Substitutions in a minibinder against a bacterial HTH hxlR-type domain-containing protein

Target sequence: MSSLPCPAYRVLRLLAGKWKPAILFHLRAQTLRFGDLRRSLPEVSQKVLTAQLKELESDGVIIRTLYPDVPPRVEYSLSPLGVALIPLLQQMHDFALSHGDLLALSEAEAARADPHPAERR

Starting binder, 75 residues: HSEAELQAEEQKAQAELIKEFRKFMMLILKEALKHGGELSEEQMEKFFQTPEFQERFKKFMKALAKNVKAVAALQ

This is the structural model for those sequences.
């Protein structure tokens, strides 16, 4: 048995995620196909990008549209919720720049929490 | 409503959303600083149950919903 994360946690996870902000910023400019997103985010694996897009669609942030072309075409676009989130992502970015000392402390604490002693024989 | 009126409503809703989001972020940051700059999942769950957080989150979500409706009306 599992419990769903509370709504507040889901919003925070989306806004602070590694790839979701970048995906949304690219879709701000235009509707894109999967391949376009892959080219815009070359450091993201296909598996990871697929998972990110599924989560965004499930949360109602993006719209996946299948066109009955030959061959069929799939495109991604922002929902009204996705559009509304764009200025918040900008605020997150500006907030990080304004509070860099606090973010640096947080990164240092994360680095200390991730040792790899078994791989250093 | 005219397009100009819809755009003005969207801009007002966006400004309110940004204002409420900043308050929401500062509340989270304040709590994280009590715990060395980050919150564990257990700490987040406890904090999310507090009345102070719930009130702030409700105001933020209300502003977000209003902005979403204003965006949808422009499309």
């Amino acid at each position: 048995m599992s419990s769903l994360p509370c709504p507040a946690y889901r919003v925070l996870r989306l806004l602070a995620g590694k790839w979701k902000p970048a995906i949304l910023f690219h879709l701000r400019a235009q509707t894109l196909r999967f391949g376009d997103l892959r080219r815009s985010l070359p450091e993201v694996s296909q598996k990871v990008l697929t998972a990110q897009l599924k989560e965004l669609e499930s949360d109602g942030v993006i719209i996946r549209t299948l066109y009955p072309d030959v061959p069929p075409r799939v495109e991604y676009s922002l929902s009204p919720l996705g559009v509304a989130l764009i200025p918040l992502l900008q605020q997150m970015h500006d907030f990080a720049l304004s509070h860099g000392d606090l973010l640096a402390l947080s990164e240092a604490e994360a680095a200390r929490a991730d040792p790899h002693p078994a791989e250093r024989r | 409503h005219s397009e100009a009126e819809l755009q003005a409503e969207e801009q007002k809703a966006q400004a309110e959303l940004i204002k409420e989001f900043r308050k929401f972020m500062m509340l989270i940051l304040k709590e994280a600083l009590k715990h060395g700059g980050e919150l564990s999942e257990e700490q987040m769950e406890k904090f999310f149950q507090t009345p102070e957080f719930q009130e702030r989150f409700k105001k933020f979500m209300k502003a977000l919903a209003k902005n979403v409706k204003a965006v949808a009306a422009l499309q």

The site is a mostly helical, largely nonpolar surface formed by target residues from C6 to L15 and from P80 to L102. Binder helix 1 runs along target P87, L88, Q91, M92 and F95, helix 2 meets the area around target Y9, and helix 3 stretches from target P7 and A8 across to P80. All structures and effects here come from computation, not from experiment. Every substitution is in the binder, and each mutant is compared with the parent sequence, the best design so far.

I18Y+L33F+M44S vs. the parent sequence: predicted binding is far weaker. In the parent, binder I18 rests against target Q91 and binder M44 against target Y9, while binder L33 makes no lasting contact. The mutant cannot be placed reliably on the target. Serine may be too small to cover the tyrosine ring, but this mutant cannot separate the three effects.

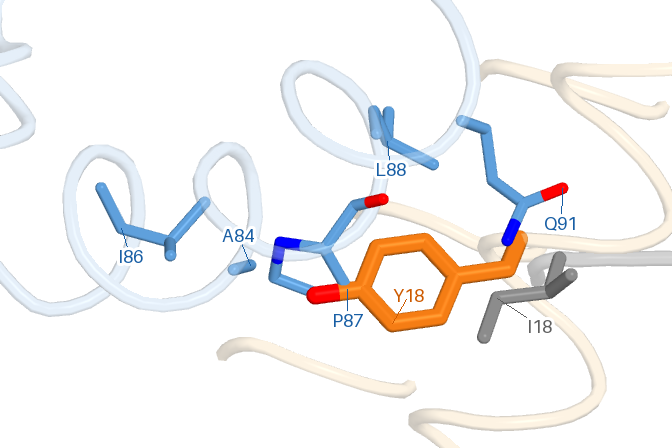
I18Y, overlaid on the parent's pose, with the old side chain gray, the new one orange and target residues, including P87, L88 and Q91, blue. These views use one predicted model apiece and draw its polar contacts as dashes; the text follows the consensus of the predictions, so the two can differ.

With L17S+M25R in place, the binder is predicted to underperform the parent sequence by a wide margin. Binder L17 originally touches target L88, and binder M25 lies on target M92 and F95. No dependable binding mode emerges afterward. Forcing a charged arginine onto that nonpolar patch is a plausible cost, though the serine may also contribute.

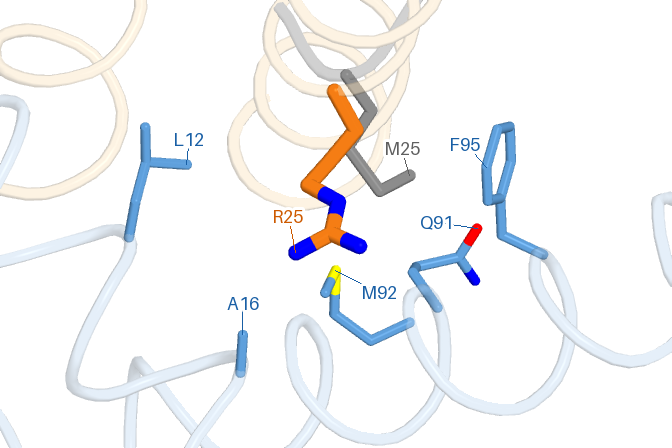
M25R, overlaid on the parent's pose, near target L12, M92 and F95.

The next mutant is Q14I+F21W+V71M, modelled as a much looser binder than the parent sequence. In the parent, binder Q14 meets target P87, binder V71 meets target P80 and V83, and binder F21 nestles among target L15, L88, Q91 and M92. The mutant's placement is uncertain. Tryptophan may overfill the space around the phenylalanine, but its effect is not isolated.

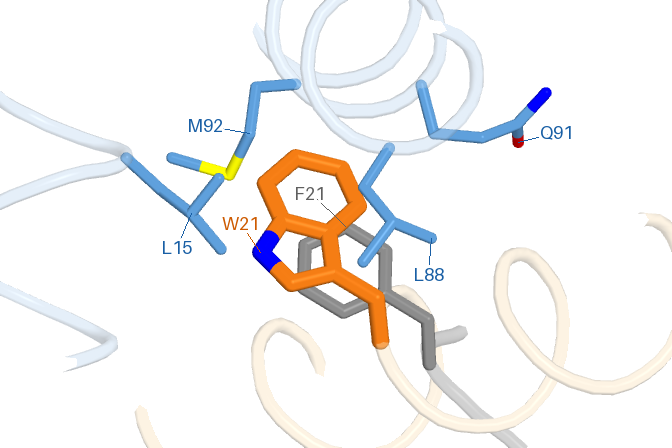
F21W, overlaid on the parent's pose, among target L15, L88, Q91 and M92.

The F24W+M44L pair boosts predicted affinity for the target. Binder F24 reaches only target L12, whereas W24 spreads over A8, V11 and L12. Binder position 44 shifts from target Y9 to L12. The broader indole ring probably buries more of this nonpolar surface, although the leucine may share the credit. Both substitutions enter the parent sequence.

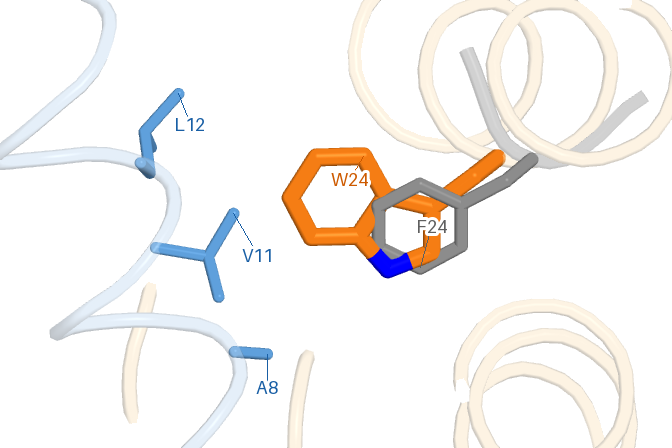
F24W beside target A8, V11 and L12.

Computed against the parent sequence, L17N is strongly negative for binding. Binder L17 leans on target L88, and with asparagine there the complex has no well-defined arrangement. In this background, the polar amide apparently fails to make up for the leucine-to-leucine packing it replaces. The parent is unchanged.

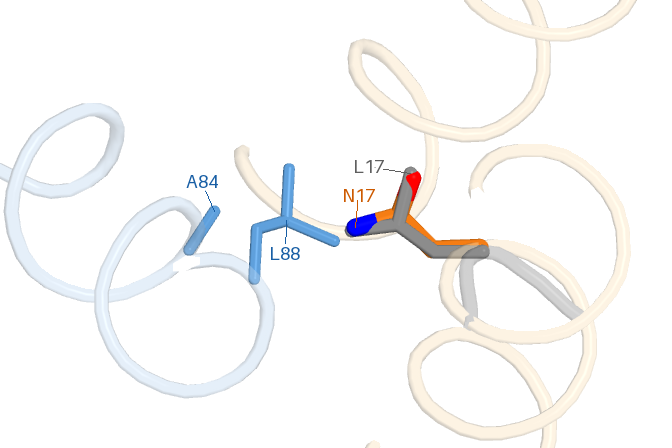
L17N, overlaid on the parent's pose, near target A84 and L88.

L29Y vs. the parent sequence: predicted binding is stronger. In the current parent, binder L29 contacts target F95 and H99. Y29 keeps both and extends to target L102. A longer, aromatic side chain likely suits the two target rings while reaching the leucine beyond them. This gain belongs to a single substitution, which is carried forward.

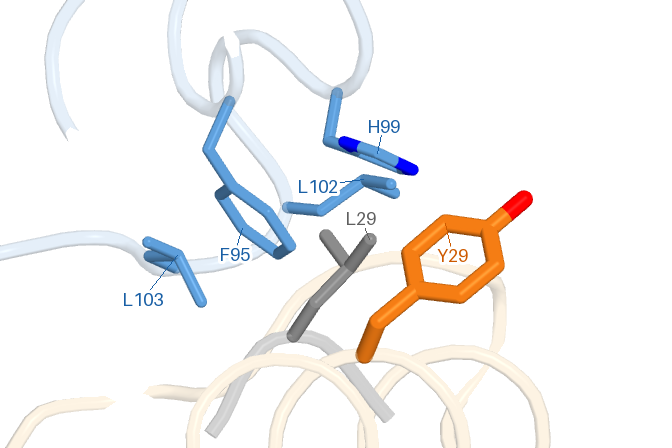
L29Y beside target F95, H99 and L102.

With L39T+F60I in place, the binder is expected to fall far short of the parent sequence. Binder L39, in a loop, forms a backbone-to-backbone hydrogen bond with target L102, and binder F60 covers target V11 and L88. The mutant's contacts cannot be assigned with confidence. Threonine keeps the same backbone groups but might reshape the loop, and isoleucine may not span the gap that the ring fills.

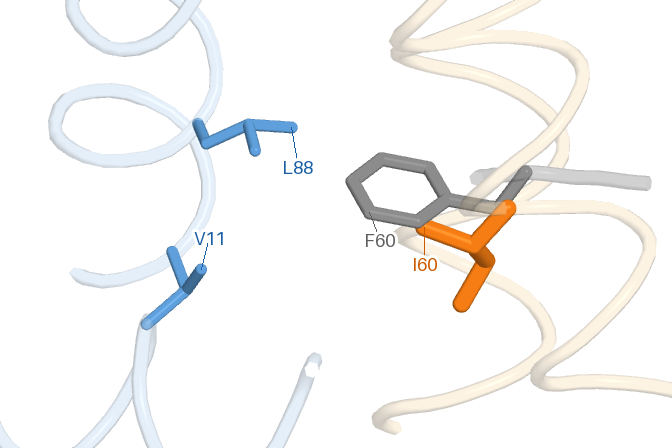
F60I near target V11 and L88.

Next is L17F+F21L, predicted to bind much more loosely than the parent sequence. The pair in effect moves a ring one turn along binder helix 1, from position 21, surrounded by target L15, L88, Q91 and M92, to position 17, which touches only L88. No convincing complex results. The composition is unchanged, so where the ring sits seems to matter more than overall hydrophobicity.

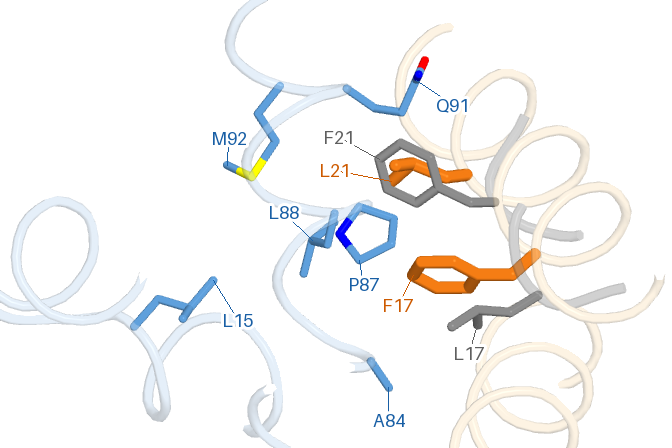
L17F+F21L with target L15, P87, L88, Q91 and M92.

The Q14Y+Y29K pair severely compromises computed affinity for the target. Beforehand, binder Q14 lies against target P87 and binder Y29 against target F95, H99 and L102. Afterward the binder finds no clear seat. A flexible, charged lysine is probably a poor replacement for the flat ring at 29, though added bulk at 14 could also hurt.

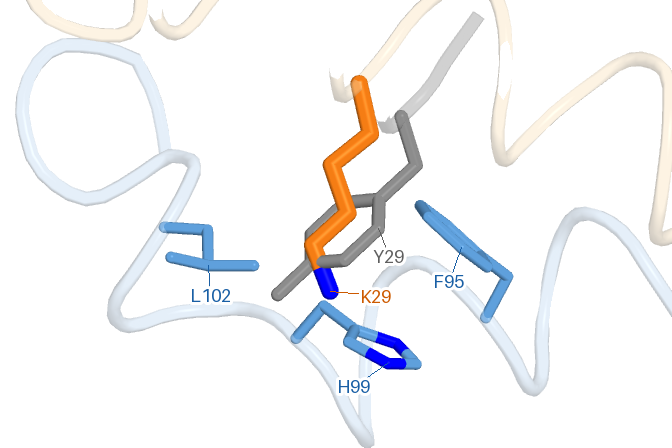
Y29K beside target F95, H99 and L102.

Computed alone against the parent sequence, I18Y is strongly negative for binding. Binder I18 now touches target P87 and Q91, while Y18 retains only Q91. Its neighbours are affected too: binder Q14 leaves target P87, and binder R22 loses its hydrogen bond to target Q91. The large ring seems to unsettle this stretch of helix 1, and it may also have contributed to the loss with I18Y+L33F+M44S.

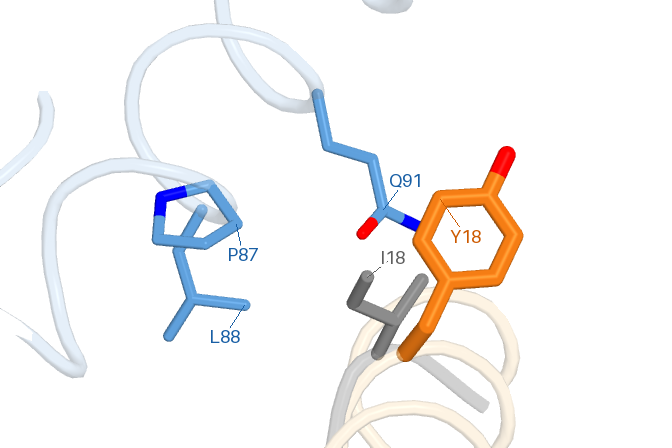
I18Y beside target P87, L88 and Q91.

L17N+M25L+N67H vs. the parent sequence: modelled binding is stronger. Binder N17 keeps the contact with target L88 and adds a hydrogen bond to the backbone of target A84, a residue that binder H67 touches just as N67 does. Binder L25 stays on target M92 and F95 but gives up methionine's contact with target L12. Elsewhere, binder R22, I28 and L64 gain packing against target Q91, L12 and L85, respectively, while binder F60 loses target V11.

L17N alone is very damaging in an earlier parent, so its effect appears to depend on context. L25, H67 or the Y29 acquired since may seat the helix so that the amide finds a hydrogen-bond partner, offsetting the cost of burying it. No single substitution can be credited, and all three join the parent sequence.

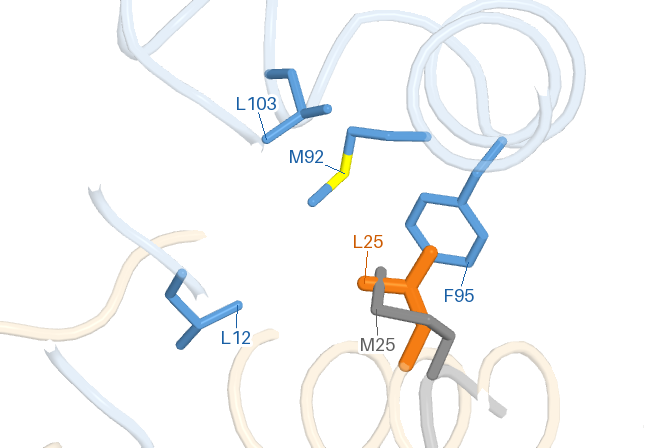
M25L near target L12, M92 and F95.

With R22Y+Y29A in place, the binder is predicted to underperform the parent sequence. Binder Y22 still lies against target Q91 but lacks arginine's hydrogen bond to it. Binder A29 only grazes target F95 and L102 and no longer reaches H99. Binder I18 and I28 also lose target Q91 and L12, respectively. Both the missing bond and the uncovered patch are plausible causes.

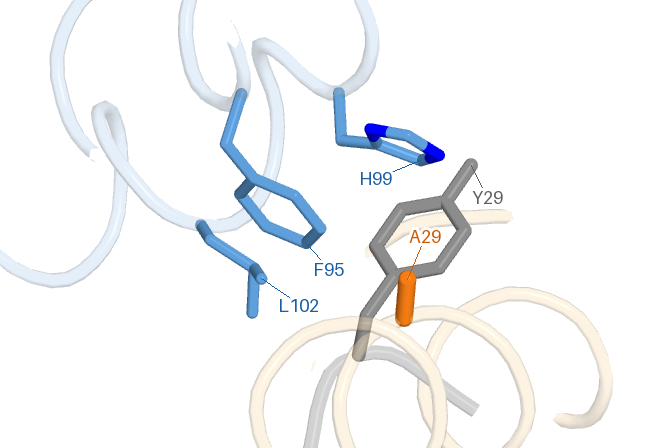
Y29A beside target F95, H99 and L102.

The next mutant is M26E+R56Q, expected to bind about as tightly as the parent sequence. Binder M26 touches target F95 and H99, and E26 keeps only F95. Binder position 56 has no persistent contact either way. At target L12, binder L44 gains a contact as binder I28 loses one. Position 26 may be exposed enough to leave a charge in water. Neither substitution is kept.

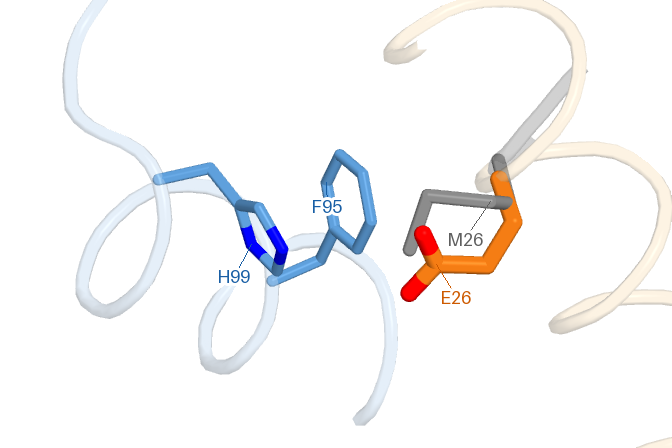
M26E beside target F95 and H99.

The E38S+Q49H pair leaves predicted affinity essentially intact. Binder loop position 38 only brushes target L102 before and after, and neither residue at binder position 49 engages the target steadily. A hydrogen bond appears between binder E41 and target Y9 without evident benefit, perhaps because water competes for these groups. The parent stays as it is.

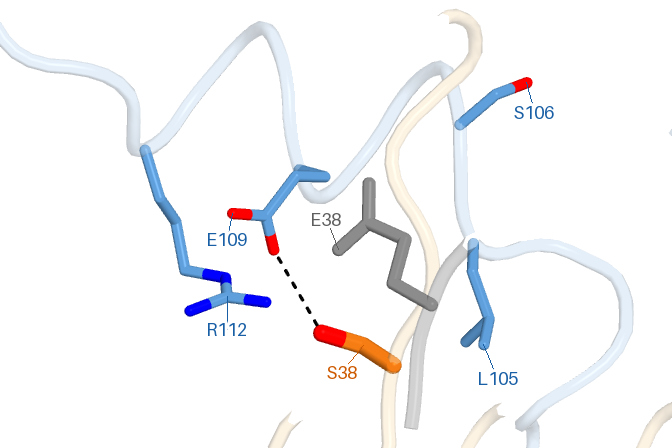
E38S with target L105, S106, E109 and R112.

Computed against the parent sequence, N17I+F57V+L64Y is strongly negative for binding. In the parent, binder N17 bonds to the backbone of target A84, binder F57 covers target P7 and A8, and binder L64 fits against target L81 and L85. The mutant has no trustworthy docked structure. Isoleucine cannot form the side-chain hydrogen bond, valine may be too short and tyrosine too bulky, and any of these could be responsible.

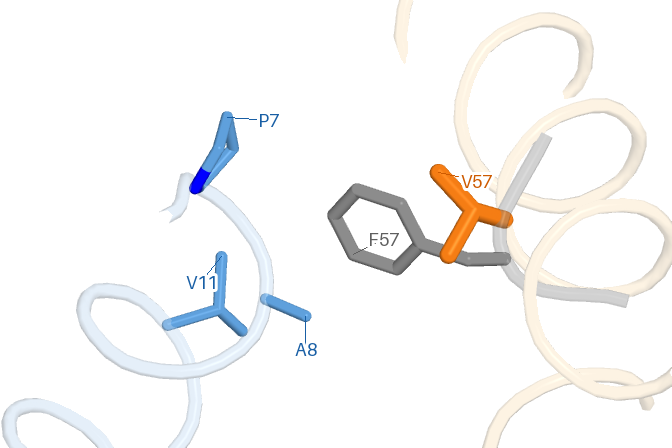
F57V, overlaid on the parent's pose, near target P7, A8 and V11.

R22N+F57I+H67W vs. the parent sequence: predicted binding is far weaker. Binder R22 bonds to and lies along target Q91, binder F57 meets target P7 and A8, and binder H67 sits on target A84. How the mutant would dock is unresolved. Asparagine may not reach the glutamine, and tryptophan may crowd the alanine. The ring at 57 is again removed alongside other changes, so its importance is only suggested.

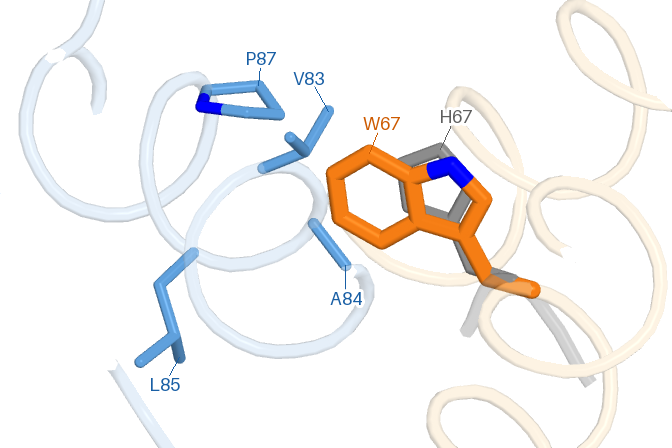
H67W, overlaid on the parent's pose, near target V83, A84, L85 and P87.

The best design overall carries L17N+F24W+M25L+L29Y+M44L+N67H. It is predicted to bind far better than the starting binder, and its interface is modelled with confidence.

Final sequence: HSEAELQAEEQKAQAENIKEFRKWLMLIYKEALKHGGELSEEQLEKFFQTPEFQERFKKFMKALAKHVKAVAALQ

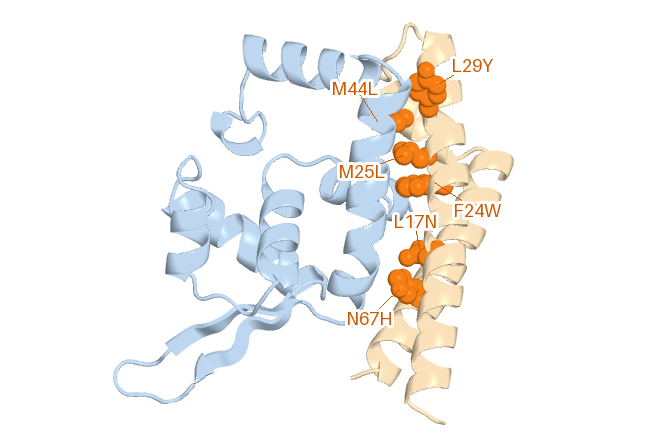
The whole final complex, with the target pale blue, the binder pale orange and the side chains that differ from the start as orange spheres.

The predictions favor a broad nonpolar binder face centred on helix 1. F21 sits among target L15, L88, Q91 and M92, W24 covers target A8, V11 and L12, and Y29 spans target F95, H99 and L102. Of these rings, only Y29 has its benefit shown in isolation. Aliphatic side chains fill in around them, with binder I18 on target P87 and Q91, and binder L25 on target M92 and F95. From the other helices, binder L44, F48, F53 and F57 cover the target's N-terminal patch, binder F60 meets target L88, and binder L64, H67, V68, V71 and A72 line the target from P80 to L85.

Polar side chains appear to fit where they have a partner: binder R22 with target Q91, and binder N17 with the backbone of target A84, the latter favored only in the background containing L25, Y29 and H67. Binder positions 26, 38, 49 and 56 tolerate the substitutions tried. The predictions argue directly against tyrosine at binder position 18. Less directly, from combined substitutions, they argue against resizing the ring at 21, placing a positive charge at 25 or 29, and trading the rings at 29, 57 or 60 for smaller side chains.